# Designing a minibinder for an antirestriction protein

The target is an antirestriction protein from Enterobacterales.

Target sequence: MSAITMRPVSVGTILFRLPDAYAREAIFLSWAGRLSDDYDGGLWAGRMLSNGGYYLVPVARHAYRVCVVGNGYDGVMTAEAFGITLSLFALGHIANITEMDSDISAYHTLRDYALEHSESGAILAAID

Starting binder: MSLVERILKELSKLFGLSEEEKEKIKKTIKEFLKEEEEPEESTKPFSLLYFLYKIYEKFKKENK

Co-folded model of the target and the binder:
Amino acid sequence: MSAITMRPVSVGTILFRLPDAYAREAIFLSWAGRLSDDYDGGLWAGRMLSNGGYYLVPVARHAYRVCVVGNGYDGVMTAEAFGITLSLFALGHIANITEMDSDISAYHTLRDYALEHSESGAILAAID
Amino acid sequence: MSLVERILKELSKLFGLSEEEKEKIKKTIKEFLKEEEEPEESTKPFSLLYFLYKIYEKFKKENK
């Protein structure tokens, strides 16, 4: 079984293929701020996955402290793991708003990648 | 609508492109999309706007 691979891209490559690109960006930005006091803006990168999924990563820092109020998770993640974590929250939020099958699929394809990630323990604990 | 056409639409809205500029900038958009590099500037908020400004900046540099 082949591993899910990741290709770095610009955020625009991902979001301008989707409806309501600016509103979607705002939801990702909002989740980054909700999950980490270390997030204070800056540039983002995009990641496309070989299984059709994607995530967005804030790239101003190498690592972020993540605090999840609902389940009490509190820990430090690399920027990549933080990007996966916040993107899972954002995609779930987006899917609840849009109810589009493609947005539901985006959540699950990213979750599949998160299970294979080296920081899967932290990511899964944060989204639990 | 294709990704190139969508980006062209957003650029035209933001920068007010002439019809001549619309045709010329398509090449720049295609070249930019072939790049698989992370954006380098860390201080600008809204990544989509930065993405559009980087394309426009590249276009102006190439067509001065």
């Amino acid at each position: 079984m082949s591993a899910i691979t990741m290709r770095p891209v610009s955020v625009g490559t991902i979001l301008f293929r989707l409806p309501d690109a600016y509103a979607r960006e705002a939801i990702f930005l909002s989740w980054a701020g909700r999950l980490s006091d270390d997030y204070d803006g800056g540039l983002w990168a995009g990641r496309m996955l070989s299984n059709g999924g994607y995530y967005l990563v804030p790239v101003a820092r190498h690592a972020y402290r993540v605090c999840v109020v609902g389940n009490g998770y509190d820990g430090v993640m690399t920027a990549e793991a933080f990007g996966i974590t916040l993107s899972l929250f954002a995609l779930g939020h987006i899917a609840n708003i849009t109810e589009m099958d493609s947005d539901i699929s985006a959540y699950h394809t990213l979750r599949d990648y998160a299970l294979e990630h080296s920081e899967s323990g932290a990511i899964l604990a944060a989204i639990d | 609508m294709s990704l190139v056409e969508r980006i062209l639409k957003e650029l035209s809205k933001l920068f007010g492109l002439s019809e001549e500029e619309k045709e010329k900038i398509k090449k720049t958009i295609k070249e930019f999309l072939k790049e698989e590099e992370e954006p380098e500037e860390s201080t600008k908020p809204f990544s989509l706007l930065y993405f559009l400004y980087k394309i426009y900046e590249k276009f102006k540099k190439e067509n001065k």

Every structure and binding effect we discuss comes from computation, and none has been measured.

## 1. Y50Q and F51V

We begin in the binder's third helix, with Y50Q and F51V. The starting design cannot be placed reliably on the target, so neither original residue has known partners.

Computed binding goes down. This variant's placement is also uncertain, so we cannot tell which lost aromatic ring matters.

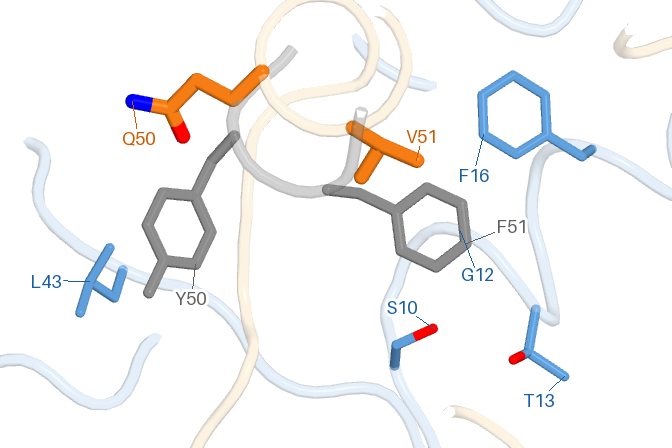
Y50Q and F51V beside target S10, G12, T13, F16 and L43, with old side chains gray, new ones orange and target residues blue. The close-ups each come from a single predicted structure, whose polar contacts are dashed; some don't hold up in repeat predictions, and the text doesn't count them.

## 2. Y50K and F51Y

At the same two positions, whose partners are still unknown, Y50K adds a positive charge and F51Y adds a hydroxyl.

The variant scores below the starting design, again without a dependable binding mode. Both variants so far remove Y50, which may be the shared cost, but neither tests that alone.

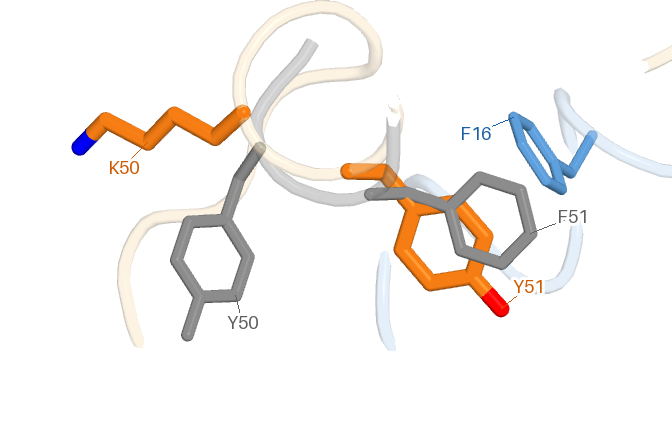
Y50K and F51Y near target F16, with the old binder laid onto the new pose.

## 3. L48M

Staying in that helix, L48M trades a branched hydrophobic side chain, with no contacts we can yet assign, for a more flexible one.

Predicted affinity is lower. The geometry remains too uncertain to say why, and we keep the starting design.

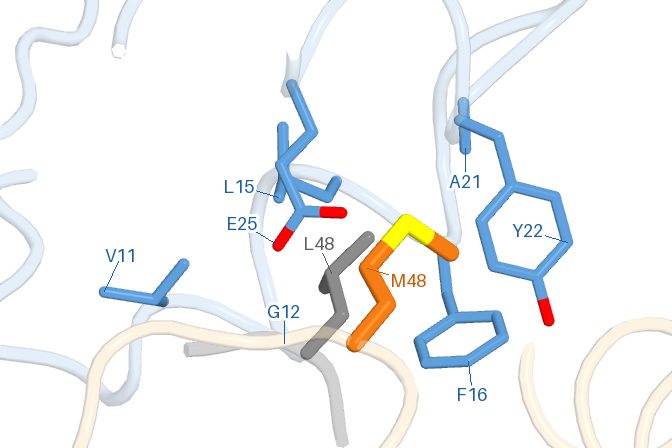
L48M among target V11, G12, L15, F16, A21, Y22 and E25.

## 4. P39M

P39M takes us into the loop between the binder's second and third helices. This proline's contacts are likewise unresolved.

The mutation is predicted to stabilize the complex, and the variant becomes the current lead. We now have a credible binding mode, yet M39 makes no lasting contact with the target. Perhaps removing proline's rigid ring lets the loop settle differently.

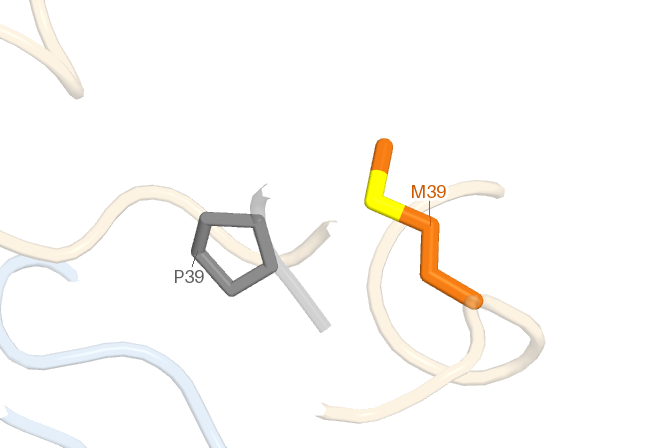
P39M, with the old binder laid onto the new pose and no target residue close enough to draw.

## 5. E10Q

In the first helix, binder E10 rests against target F16. E10Q removes its charge and preserves its shape.

Computed binding is essentially unchanged, so E10 stays. Glutamine rests against the same ring, suggesting that this contact does not depend on charge.

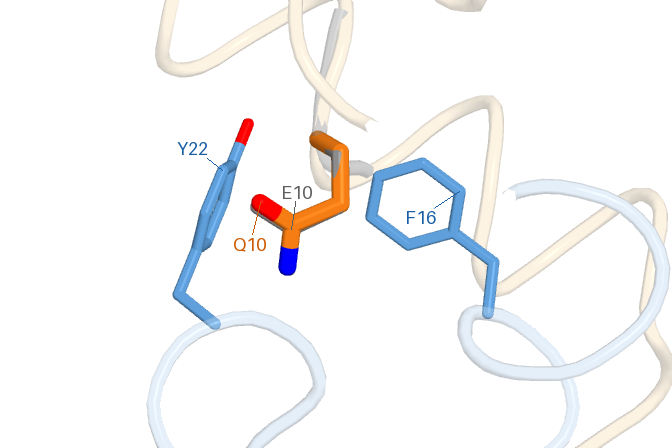
E10Q beside target F16 and Y22.

## 6. F51Y

Now we take F51Y alone. Binder F51 lies against target S10, G12 and F16.

The variant scores about level with the current lead, which we keep. Tyrosine touches target V11, G12, L15 and F16 and hydrogen-bonds to the backbone of G12, but the whole binder shifts. Among other changes, binder E37 gains a salt bridge with target R17, while binder E36 loses its hydrogen bond to target T13. Gains and losses probably cancel.

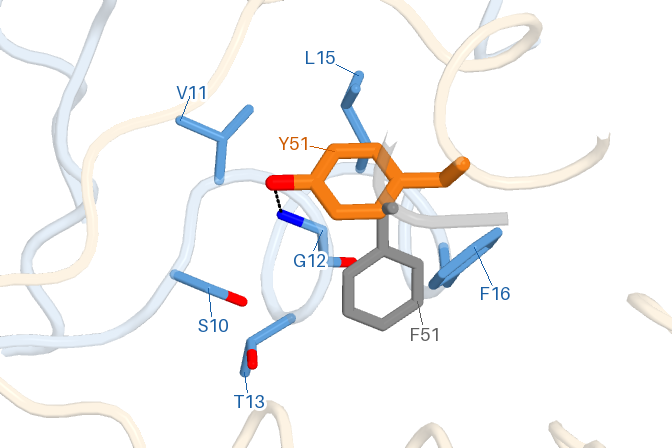
F51Y with target S10, V11, G12, T13, L15 and F16.

## 7. L33Q

L33Q puts a polar amide in the second helix, where binder L33 only grazes target T13.

Predicted affinity is far lower, and the binder's placement becomes unreliable. So light a contact hardly explains this. Leucine may instead help hold the binder's own helices together.

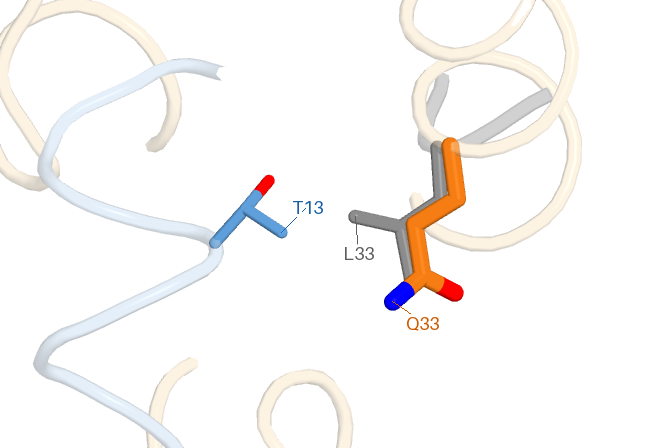
L33Q near target T13, with the variant laid onto the earlier design's pose.

## 8. P45L

Back in the loop, binder P45 brushes target S10, V11 and W44. P45L puts a larger hydrophobic group there.

Computed binding drops sharply, leaving no well-defined binding mode. Leucine may be too bulky for a spot where the loop runs close to the target.

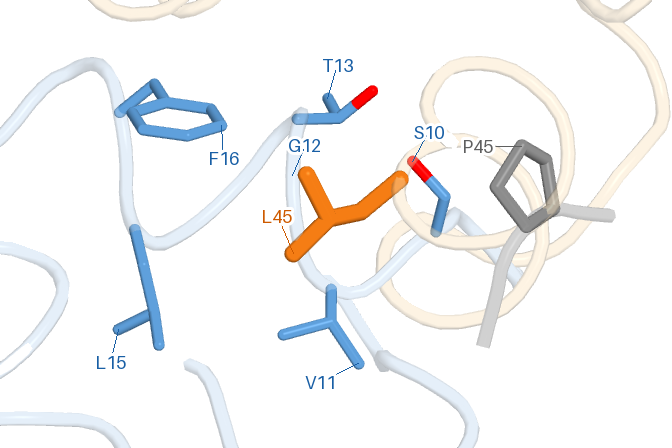
P45L beside target S10, V11, G12, T13, L15 and F16, with the variant laid onto the earlier design's pose.

## 9. E37Q and F51I

Next we pair E37Q with F51I. Binder E37 makes marginal contact with target R7, while binder F51 covers target S10, G12 and F16.

The pair is predicted to destabilize the complex greatly, and the docking becomes uncertain. Since tyrosine is tolerated at 51, that position may need a flat ring, although the lost charge at 37 could also contribute.

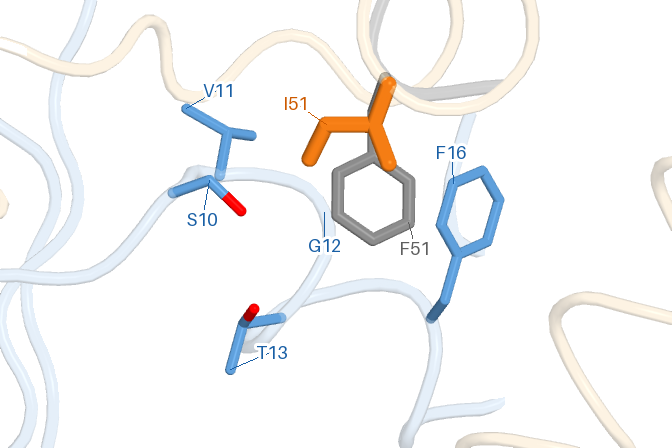
F51I near target S10, V11, G12, T13 and F16, with the variant laid onto the earlier design's pose.

## 10. I7V and S47T

I7V removes a carbon from a binder side chain that leans on target F16. S47T adds one to a loop residue just within reach of target E25.

This variant scores far below the current lead and has no trustworthy placement. Valine might leave a gap, or threonine might crowd the loop, and we cannot separate the two.

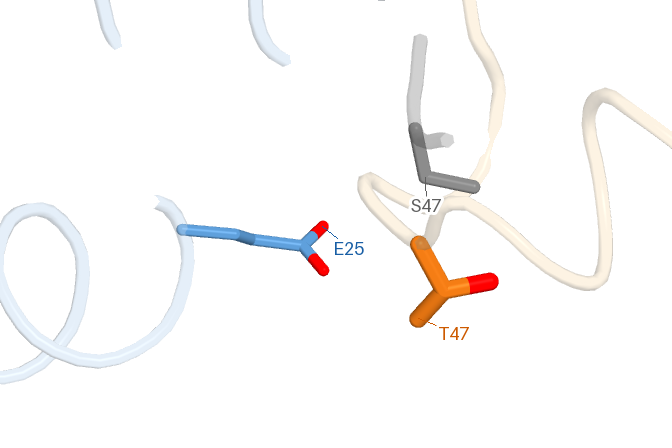
S47T beside target E25.

## 11. L33N

L33N returns to the leucine that skims target T13, this time with a shorter amide.

Computed binding goes down steeply, and the binding mode again becomes unclear. Glutamine and asparagine give the same result, which supports a structural need for a hydrophobic residue here.

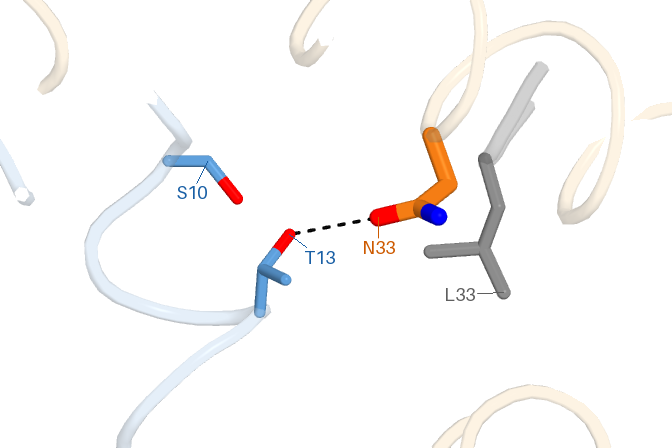
L33N near target S10 and T13.

## 12. P45S and F46Y

P45S and F46Y change neighbors in the loop. The proline lightly contacts target S10, V11 and W44, and the phenylalanine sits against target L43.

Predicted affinity is much higher, and both mutations enter the current lead. Binder S45 forms a backbone-to-backbone hydrogen bond with target W44, and binder Y46 spans target G42 and L43. Elsewhere, binder L3 reaches target T13 and binder E10 hydrogen-bonds to target Y22, while the salt bridge from binder E41 to target R47 disappears.

A small residue may let the loop pair with the target's strand where bulky leucine could not. Still, neither mutation is tested alone, so they share the credit.

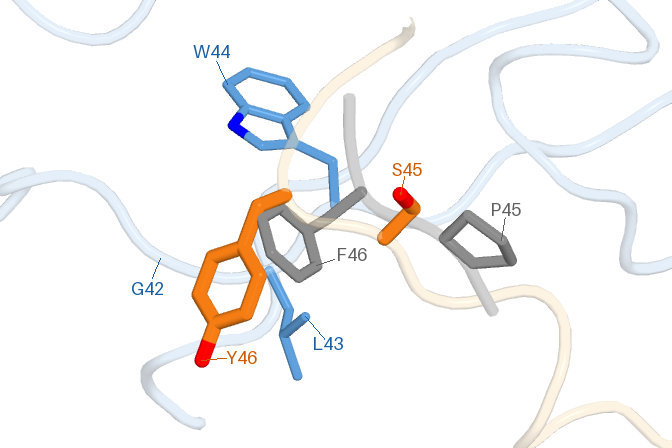
P45S and F46Y with target G42, L43 and W44, the old binder laid onto the new pose.

## 13. S42P

S42P introduces a proline at a binder loop position with no consistent target partner.

Computed binding goes up, making this the current lead. The ring nestles against target P8 and V9, which binder E40 and T43 respectively stop touching. Binder R6 also gains a hydrogen bond to the backbone of target L18. Proline plausibly supplies a nonpolar surface while stiffening the loop in a useful shape.

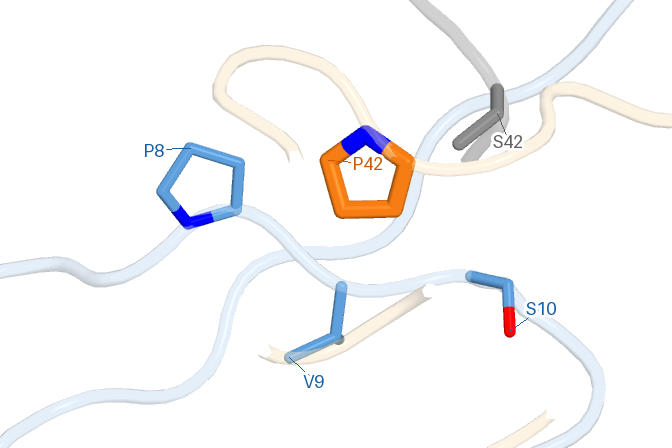
S42P beside target P8, V9 and S10.

## 14. I7V and P42S

Here I7V accompanies P42S. Binder I7 now only brushes target F16, and binder P42 sits on target P8 and V9.

The variant scores well below the current lead. Valine does contact target F16, but serine loses the proline's partners, and binder K44 leaves target A45. Undoing the proline likely explains part of this. The large drop exceeds the proline's earlier gain, hinting that I7V costs something too.

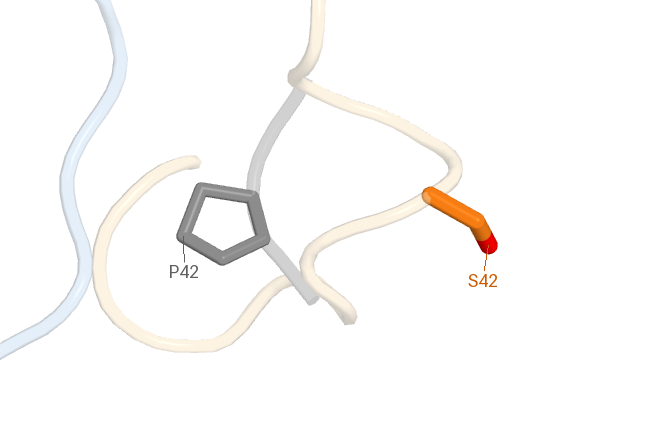
P42S, with the old binder laid onto the new pose and no target residue near enough to draw.

## 15. L3R and R6M

L3R and R6M alter the first helix. Binder L3 lies across target T13, F16 and R17, while binder R6 touches target F16 and hydrogen-bonds to the backbone of target L18.

Predicted affinity falls a long way, and the binder can no longer be placed with confidence. Arginine at 3 could be repelled by target R17, and methionine's side chain cannot donate a hydrogen bond. Either could be responsible.

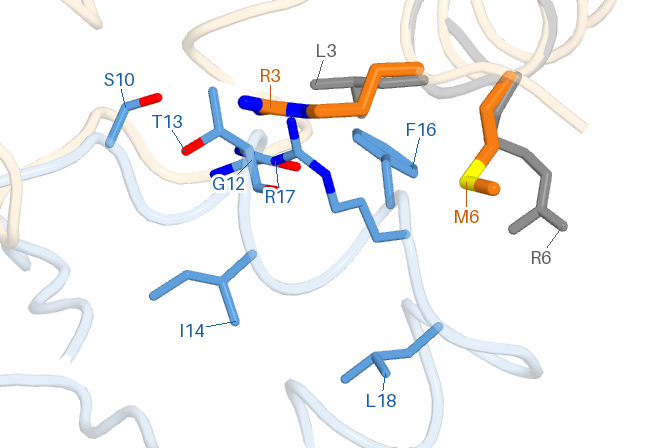
L3R and R6M near target S10, G12, T13, I14, F16, R17 and L18, with the variant laid onto the earlier design's pose.

## 16. E41V

E41V swaps a charged loop residue for a branched hydrophobic one. In the current lead, binder E41 has no persistent target contact.

The mutation is predicted to destabilize the complex substantially. Valine finds no regular partner either, and binder K44 loses touch with target A45. The contacts explain little, though valine may distort the loop.

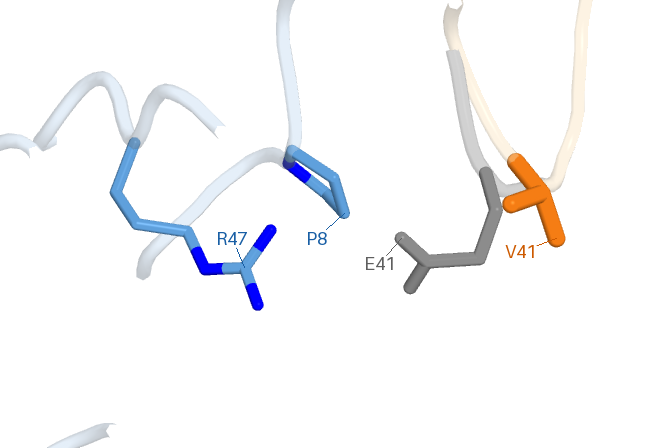
E41V near target P8 and R47.

## What this target wants

The best design is variant 13, carrying P39M, S42P, P45S and F46Y. It scores far above the start, with a confidently modelled interface.

Final binder: MSLVERILKELSKLFGLSEEEKEKIKKTIKEFLKEEEEMEEPTKSYSLLYFLYKIYEKFKKENK

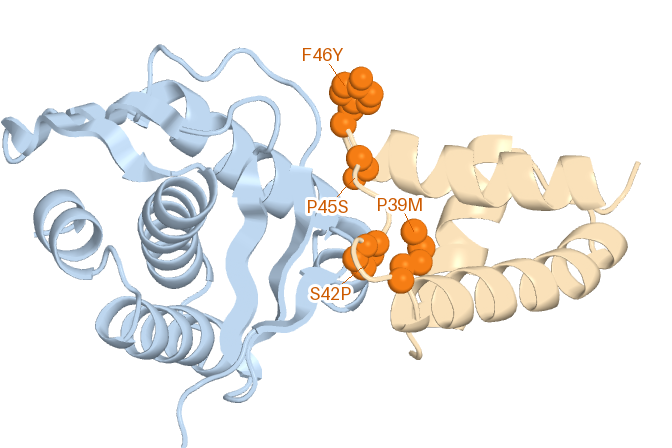
The final complex, with the target pale blue, the binder pale orange and side chains that differ from the start as orange spheres.

The predictions favor surrounding target F16 with binder L3, R6, E10, L48, F51 and L52. That means hydrophobic side chains at 3, 48 and 52, a ring at 51, and long polar side chains at 6 and 10, which hydrogen-bond to target L18 and Y22. Binder L48 also reaches target V11, L15, A21, Y22 and E25, binder L49 touches target Y22, and binder E36 hydrogen-bonds to target S10.

All the retained mutations lie in the loop. There the predictions favor methionine over proline at 39, proline at 42 against target P8 and V9, and serine with tyrosine at 45 and 46 along target G42 to W44. Between them, binder K44 lies against target L43, A45 and V59.

They disfavor polar amides at 33, valine at 41, leucine at 45 and, in the starting design, methionine at 48. From paired mutations only, they also caution against shortening I7, losing the rings at 50 and 51, or replacing L3 and R6. Even residues that hardly meet the target can matter, probably by shaping the binder that does.